How does an antibody grip a surface made largely of short side chains? The site here, on a carboxypeptidase-like regulatory domain-containing protein from Streptomycetaceae, is a stretch of strands rich in threonine, alanine and glycine, with a few greasy and charged residues among them. A binder has to cover the nonpolar parts while finding partners for the polar groups it buries.

Every structure and outcome below is a computed prediction, with no affinity measured.

Target: MHVNPPKHWGKYAGTVLGADDAGGTAPLAGATVRLDAKTSSHTLTTAEDGTFALWLDARDAPLTVTVTKDGYQPATAKVKIEKGETTIGDFTLKKAP

Starting antibody Fv: VH: EVQLQESGPGLVKPSQSLSLTCTVTGYSITSGYRWNWLRQLPGNKLEWMGYIFGFDVTVYNPSLKRRISITRDTSKNQFFLQLNSVTTEDTATYYCARTLPVGKGYMGYWGQGTSVTVSS VL: DIQMTQTTSSLSASLGDRVTISCRASQDISGRLNWYQQKPDGTVKLLIYYTSNLQSGVPSRFSGSGSGTDYSLTISNLDQDDIATYFCQQDSKGLYTFGGGTKLEIK

Predicted starting complex, target first:
């Protein structure tokens, strides 16, 4: 079953991975994905498979996205959202020194 | 071992909808991998159509966006392609495929492909 | 939309030869380039991911290289099993596109 969001909204979704010192990567559950838009802020937590998703008003873009997890270096990105589109934001966090 | 198998009608009339099923064994489709549909058009033209992954997020090839729908049934471990308003230009071999690592876009597991002809 | 171009649509070579198949992206894809083999029966297999990494079970006579917009697949010591069509594919930015394919025949 599917629900149509408001016409001005787009989806931001992706996967957060953690890199280990041996060069491998794995899904990073429980990472914080903070989305700072023009007039709003959103905080998400990644699922067990490292994924996240949020519908938001595309007119409130661009977003500044900050991904954090204890023990890892943060990552940031600036992202444009288009109405009616899904924008993919994939992150790989390096372990903190 | 992960296996994917396409099934569905081999013949569809113009203006109707094409519906295909990918049956997955050996792994849960609720995992964070991206579950893809692709097709091969005449002239060896391989085209990625779209994928579905966590939270039922779908991403579609822009050329197909107004006609395509990808869904899944986690209880049957299946995901589905629906392509609306087909024409003879949609005649192709259709494949389902899974990406290898979570969060990456290279496809390590492919179905065998199923031929679909769009004709009156 | 990132377009992938394989200018050579077919080539013919002899057993034991070395061939190189080229692939060009319409913009920088930062090494996000993968290679697939499609056998005449239609089955598809991943050969190389992220420019140069060999997938498990793929013979070492396959290799990949490139950067930016220009990439290539090299097949050394051609074997009868290499009769296939080879496709490049980019996976940067969450949308995927394939090159037009290069059909390899062995005479």
């Amino acid at each position: 079953m599917h629900v149509n969001p408001p016409k001005h909204w787009g989806k931001y979704a992706g996967t957060v991975l953690g890199a280990d010192d041996a060069g491998g990567t794995a899904p990073l559950a429980g990472a914080t994905v903070r989305l700072d838009a023009k007039t709003s802020s959103h905080t998400l937590t990644t699922a067990e498979d490292g994924t996240f998703a949020l519908w938001l008003d595309a007119r409130d873009a661009p977003l500044t996205v900050t991904v954090t997890k204890d023990g890892y270096q943060p990552a940031t990105a600036k992202v444009k959202i288009e109405k009616g589109e899904t924008t993919i934001g994939d992150f790989t966090l390096k372990k903190a020194p | 071992e992960v296996q994917l198998q396409e099934s569905g009608p081999g013949l569809v009339k113009p203006s109707q909808s094409l519906s295909l099923t990918c049956t997955v064994t050996g792994y849960s489709i609720t995992s964070g991998y991206r579950w893809n549909w692709l097709r091969q058009l005449p002239g060896n033209k391989l085209e990625w159509m779209g994928y579905i992954f966590g939270f039922d997020v779908t991403v579609y090839n822009p050329s197909l966006k107004r006609r395509i729908s990808i869904t899944r049934d986690t209880s049957k471990n299946q995901f589905f392609l629906q392509l609306n308003s087909v024409t003879t230009e949609d005649t192709a071999t259709y494949y389902c495929a899974r990406t290898l690592p979570v969060g990456k876009g290279y496809m390590g597991y492919w179905g065998q492909g199923t031929s679909v002809t769009v004709s009156s | 939309d990132i377009q992938m171009t394989q200018t050579t649509s077919s080539l013919s070579a002899s057993l034991g030869d070395r061939v190189t198949i080229s692939c060009r992206a319409s913009q920088d894809i930062s090494g996000r380039l993968n290679w697939y083999q499609q056998k005449p029966d239609g089955t598809v297999k991943l050969l190389i991911y992220y420019t140069s990494n060999l997938q498990s079970g793929v013979p070492s006579r396959f290799s990949g290289s490139g950067s930016g917009t220009d990439y290539s697949l090299t097949i050394s010591n051609l074997d009868q099993d290499d009769i296939a069509t080879y496709f490049c594919q980019q996976d940067s930015k969450g949308l995927y596109t394939f090159g037009g394919g290069t059909k390899l025949e062995i005479k």

Numbering runs sequentially along each chain, without an antibody numbering scheme. Binder residues carry HC (heavy chain) or LC (light chain), and unprefixed residues are the target's. Each mutant is compared with the parent sequence, meaning the best design so far.

At the start, HC Phe53, Phe55, Val57 and Val59 of CDR-H2 lie across the strands, and HC Val102 of CDR-H3 touches Pro27. HC Arg34 forms a salt bridge with Asp90, and the framework's HC Lys65 forms another with Glu85.

## Mutant 1: HC 34

Should HC p.Arg34Leu be made in CDR-H1, predicted recognition of the target will deteriorate sharply. Leucine has no charge to offer Asp90, and the antibody can no longer be placed reliably. The lost salt bridge is the likely cause.

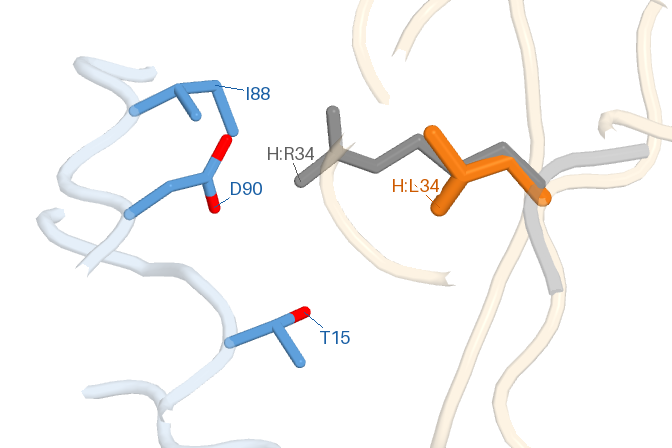
HC p.Arg34Leu overlaid on the parent pose near Thr15, Ile88 and Asp90, with the old side chain gray, the new one orange and target residues blue. Only one of the repeated predictions is pictured each time, with dashes for its possible hydrogen bonds; the text counts only contacts that most of the models share.

## Mutant 2: HC 102

Bearing HC p.Val102Ala, the binder is predicted to bind more strongly. Alanine gives up valine's contact with Pro27 and only grazes Leu17, Asp90 and Thr92. The gains come elsewhere: HC Arg34 hydrogen-bonds to Thr15, and HC Pro101 settles against Thr15 and Leu17, suggesting that CDR-H3 sits better. This becomes the parent sequence.

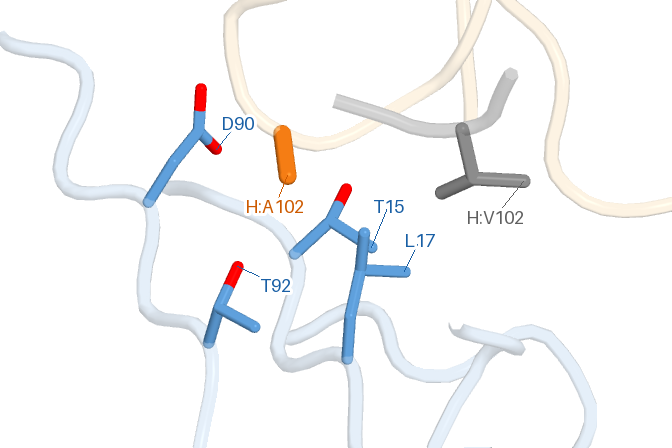
HC p.Val102Ala near Thr15, Leu17, Asp90 and Thr92, with the old binder overlaid on the new pose.

## Mutant 3: HC 34

Predicted binding, given HC p.Arg34Tyr, drops steeply. Arginine now serves both Thr15 and Asp90, and without it no dependable pose emerges. Tyrosine can donate a hydrogen bond, but apparently cannot stand in for a charged guanidinium group.

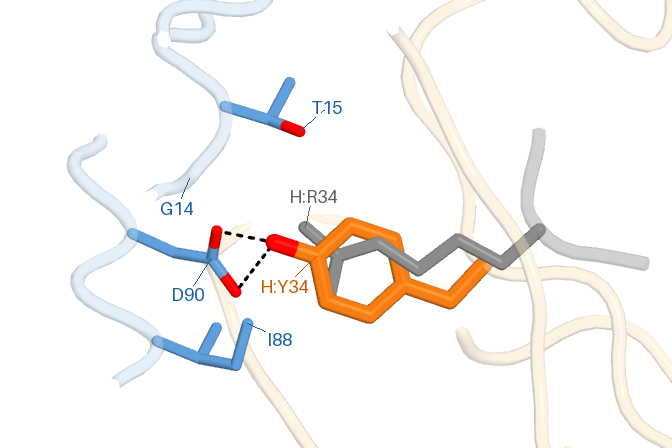
HC p.Arg34Tyr beside Gly14, Thr15, Ile88 and Asp90.

## Mutant 4: HC 33

Should HC p.Tyr33Gly be made, modelled recognition will improve. Neither residue keeps a steady contact with the target, and HC Pro101 even loses its packing against Thr15, so the contacts do not explain the gain. The glycine is carried forward.

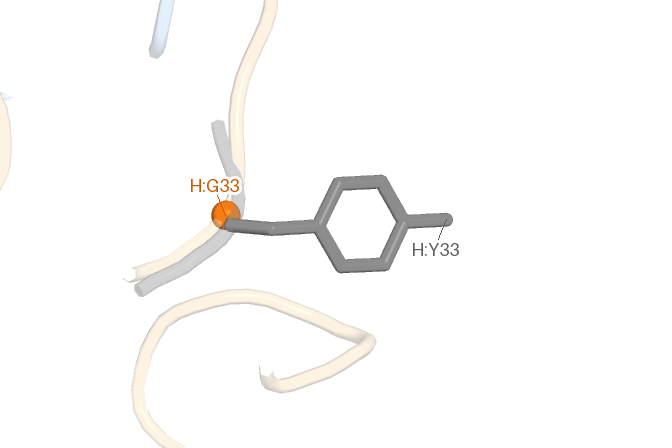
HC p.Tyr33Gly, with no target residue close enough to draw.

## Mutant 5: HC 55

Bearing HC p.Phe55Trp, the binder is expected to bind far less strongly. Phenylalanine covers Ala47, Thr51, Phe52 and Ala53. Tryptophan adds a hydrogen bond to Thr51 but loses Ala47, so the larger ring probably fits this patch less well.

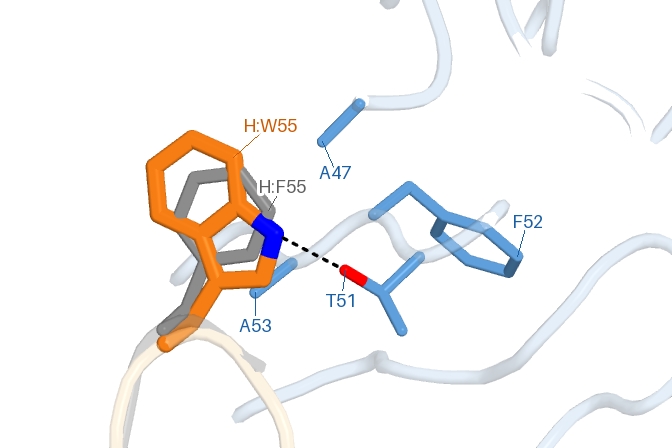
HC p.Phe55Trp against Ala47, Thr51, Phe52 and Ala53.

## Mutant 6: HC 102

Computed binding, given HC p.Ala102Lys, drops. In the current parent sequence the alanine rests on Thr15, whereas lysine merely brushes Leu17 and Thr25. It seems to give up a close contact without finding a partner for its charge.

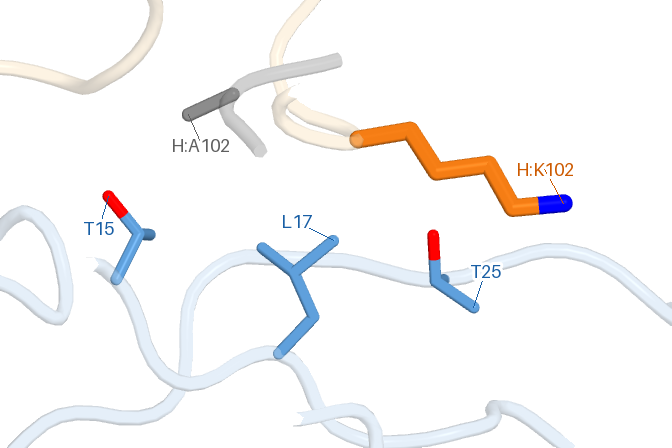
HC p.Ala102Lys near Thr15, Leu17 and Thr25.

## Mutant 7: HC 104 and LC 95

Should HC p.Lys104Pro and LC p.Leu95Arg be made together, predicted recognition will improve. The lysine only skimmed Thr92, and neither new residue steadily touches the target. However, HC Pro101 gains a backbone hydrogen bond to Thr15, and HC Ala102 now also meets Leu17 and Asp90. Proline may steady CDR-H3, though this pair cannot separate its effect from that of the CDR-L3 arginine. Both join the parent sequence.

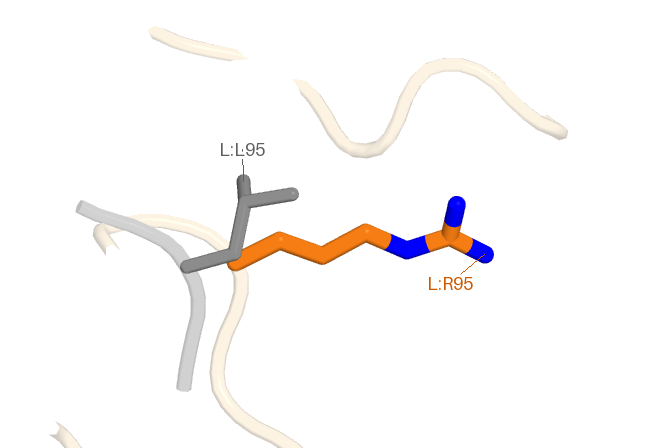
LC p.Leu95Arg, with no target residue within drawing range.

## Mutant 8: HC 54

Bearing HC p.Gly54Ala, the binder is predicted to bind less strongly. Glycine lies lightly against Asp49 and Thr51. The added methyl presses on Thr51, while neighboring HC Phe55 loses Ala47, as though the loop were nudged out of place.

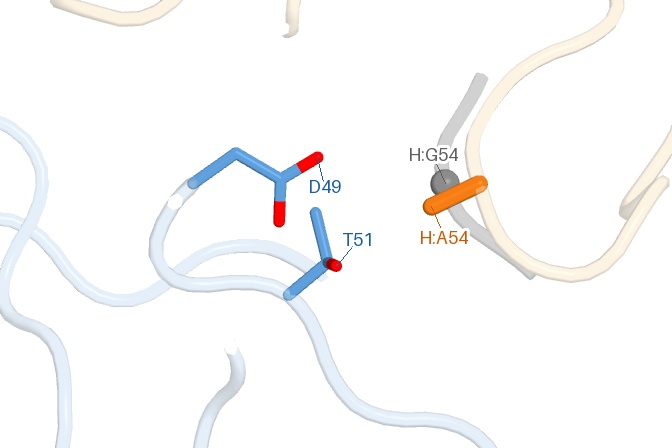
HC p.Gly54Ala beside Asp49 and Thr51.

## Mutant 9: HC 51 and 57

Modelled binding, given HC p.Tyr51Ile and HC p.Val57Phe, drops sharply. In the parent sequence the tyrosine grazes Ile88 and the valine sits against Lys11 and Ala13. The mutant has no trustworthy pose, and either CDR-H2 mutation could be responsible.

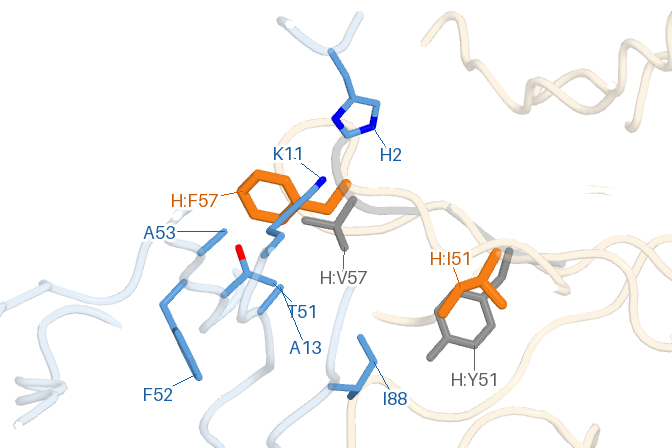
HC p.Tyr51Ile and p.Val57Phe, with target residues including Lys11, Ala13 and Ile88.

## Mutant 10: HC 102

Should HC p.Ala102His be made, predicted recognition will continue about unaltered. Alanine's contacts give way to a backbone hydrogen bond with Thr25, and LC Arg95 bonds to the backbone of Thr86. These seem to offset the lost backbone bonds from HC Pro101 to Thr15 and HC Gly103 to Asp90. Alanine stays.

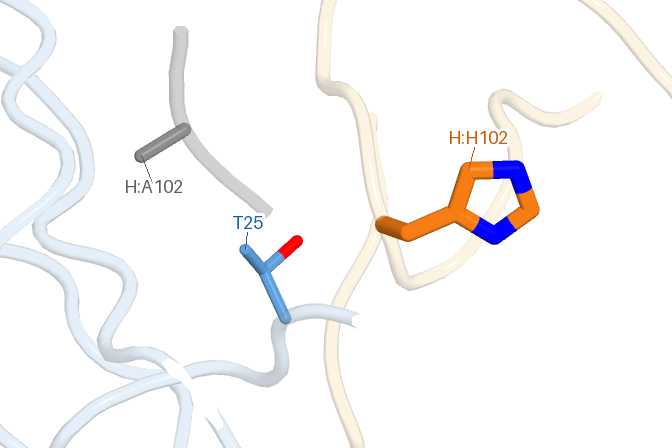
HC p.Ala102His near Thr25, with the old binder overlaid on the new pose.

## Mutant 11: HC 57

Bearing HC p.Val57Ile, the binder is expected to bind less strongly. Isoleucine keeps Ala13 but trades Lys11 for Ala53. Just one extra carbon shifts the packing, which suggests a closely fitted spot.

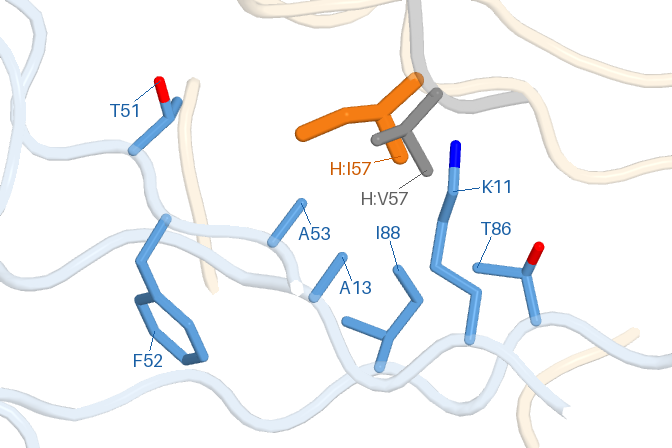
HC p.Val57Ile among target residues including Lys11, Ala13 and Ala53.

## Mutant 12: HC 32 and 53

Predicted binding, given HC p.Gly32Glu and HC p.Phe53Thr, drops heavily. The pose becomes uncertain. Threonine is probably too small to replace a ring spanning Gly14, Thr51 and Ile88, and glutamate brings negative charge where glycine grazed Asp49. Neither effect is tested alone.

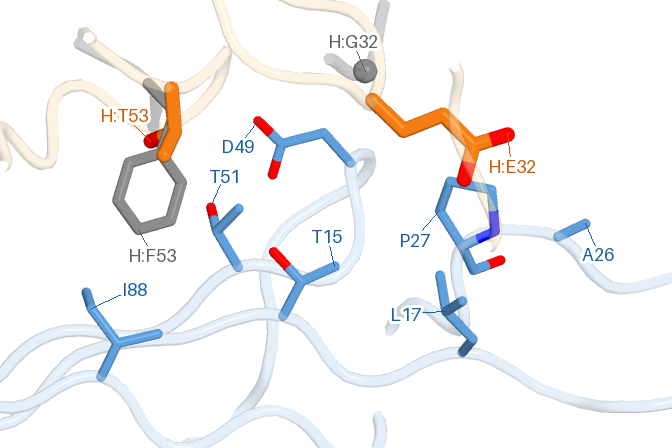
HC p.Gly32Glu and p.Phe53Thr overlaid on the parent pose, with target residues including Asp49, Thr51 and Ile88.

## Mutant 13: HC 57 and 102

Should HC p.Val57Asp and HC p.Ala102Arg be made, computed recognition will deteriorate greatly. Aspartate keeps valine's contacts and adds a salt bridge to Lys11, while arginine leaves alanine's patch to pair with Asp20. But HC Phe55 loses Ala47, and the CDR-H3 backbone bonds to Thr15 and Asp90 disappear. Two salt bridges and several new backbone bonds apparently cannot repay these losses and the cost of stripping water from the charges.

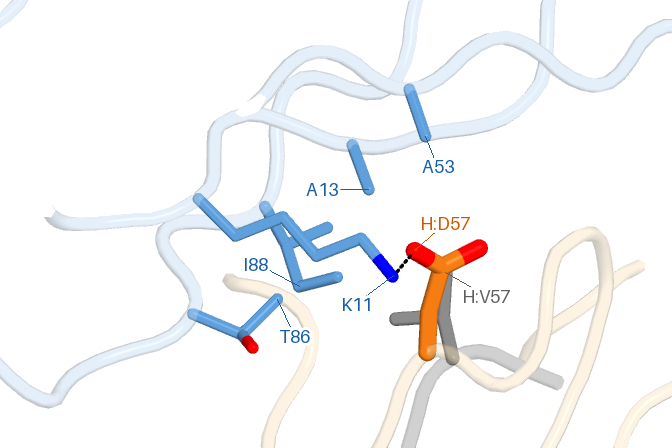
HC p.Val57Asp with target residues including Lys11 and Ala13.

## Mutant 14: HC 102

Bearing HC p.Ala102Asn, the binder is predicted to bind with roughly unchanged strength. Asparagine only brushes Leu17 and Thr25, and the same two CDR-H3 backbone bonds are lost. In exchange, HC Pro101 meets Pro27 and LC Arg95 bonds to the Thr86 backbone. As with histidine, the loop seems to find a comparable arrangement, and alanine is retained.

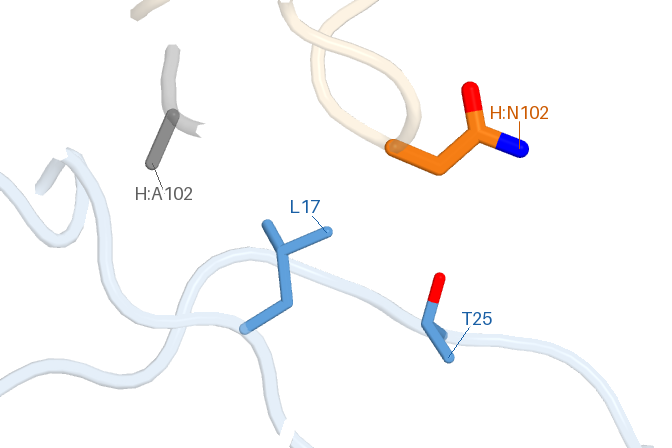
HC p.Ala102Asn near Leu17 and Thr25, with the old binder overlaid on the new pose.

## Mutant 15: HC 57

Modelled binding, given HC p.Val57Phe alone, drops sharply. Replacing the valine over Lys11 and Ala13 with a ring is enough to leave the pose unresolved. Together with the isoleucine result, this points to limited room.

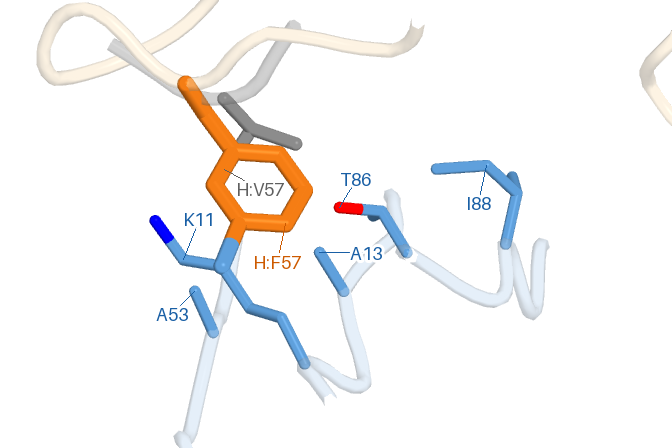
HC p.Val57Phe near Lys11, Ala13, Ala53, Thr86 and Ile88.

## Mutant 16: HC 51

Should HC p.Tyr51Glu be made, predicted recognition will deteriorate severely. Only a faint contact with Ile88 is lost directly, but HC Val57 also leaves Lys11, HC Pro101 loses its bond to Thr15, and HC Ala102 leaves Asp90. The tyrosine may support the surrounding loops in a way that glutamate cannot.

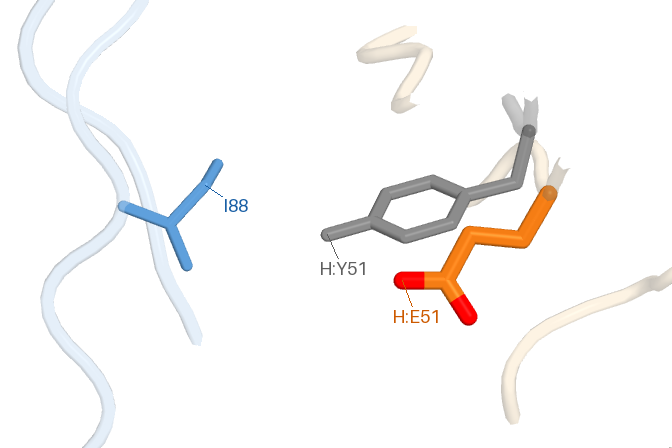
HC p.Tyr51Glu near Ile88.

## Mutant 17: HC 30 and 34

Bearing HC p.Thr30Asp and HC p.Arg34Ser, the binder is expected to bind far less strongly. No reliable pose is found. Aspartate may repel Asp49, which threonine grazed, but the earlier HC Arg34 mutants suggest that losing the links to Thr15 and Asp90 would suffice.

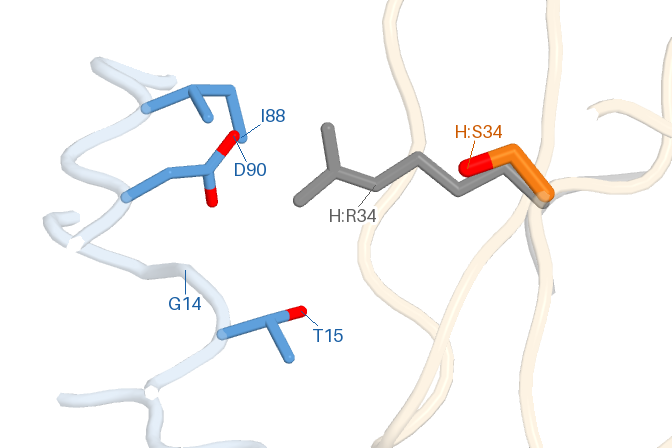
HC p.Arg34Ser overlaid on the parent pose near Gly14, Thr15, Ile88 and Asp90.

## Mutant 18: HC 54 and 104

Predicted binding, given HC p.Gly54Ala and HC p.Pro104Lys, drops steeply. Alanine again presses on Thr51 as HC Phe55 loses Ala47. The restored lysine makes no steady contact, yet HC Pro101 loses its Thr15 bond and HC Ala102 leaves Leu17. The fall exceeds that of HC p.Gly54Ala alone, supporting an indirect role for proline in shaping CDR-H3.

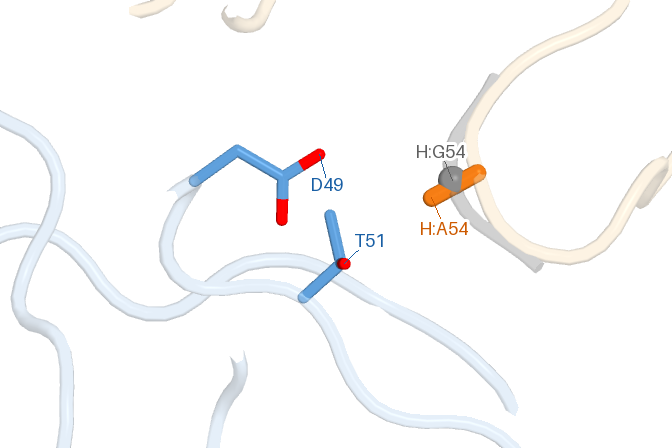
HC p.Gly54Ala next to Asp49 and Thr51.

## What this target wants

The best design is mutant 7, which carries HC p.Tyr33Gly, HC p.Val102Ala, HC p.Lys104Pro and LC p.Leu95Arg. Its interface is modelled with confidence, and it is predicted to bind far better than the starting antibody.

Final sequence: VH: EVQLQESGPGLVKPSQSLSLTCTVTGYSITSGGRWNWLRQLPGNKLEWMGYIFGFDVTVYNPSLKRRISITRDTSKNQFFLQLNSVTTEDTATYYCARTLPAGPGYMGYWGQGTSVTVSS VL: DIQMTQTTSSLSASLGDRVTISCRASQDISGRLNWYQQKPDGTVKLLIYYTSNLQSGVPSRFSGSGSGTDYSLTISNLDQDDIATYFCQQDSKGRYTFGGGTKLEIK

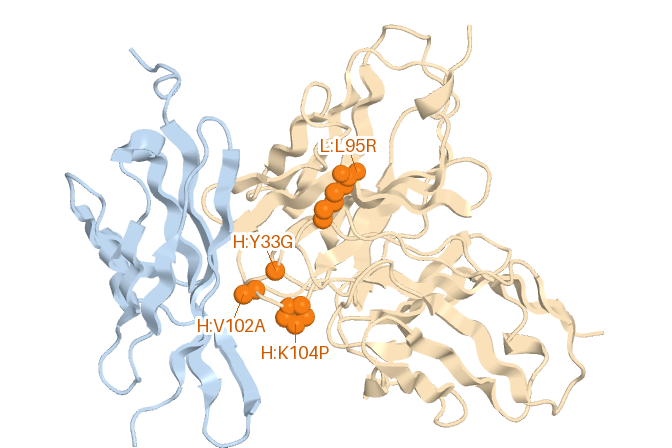
The final complex, with the target pale blue, the binder pale orange and side chains that differ from the start as orange spheres.

The predictions favor arginine at HC 34, engaging both Asp90 and Thr15, and a closely fitted, nonpolar CDR-H2. That means phenylalanine at HC 55, valine at HC 57, glycine at HC 54 and tyrosine at HC 51. HC Phe53 also spans the strands, though it was never changed alone, while HC Val59 on Ile88 and HC Lys65 on Glu85 remain untested.

In CDR-H3, they favor backbone hydrogen bonds to Thr15 and Asp90, with alanine at HC 102 and probably proline at HC 104. Histidine and asparagine do about as well at HC 102, whereas valine and lysine do worse. Glycine at HC 33 helps for reasons the contacts do not reveal.

The changes to avoid, by these predictions, are replacing HC Arg34, adding bulk at HC 54, 55 or 57, putting an acid at HC 51, and gaining a hydrogen bond or salt bridge at the expense of the existing fit.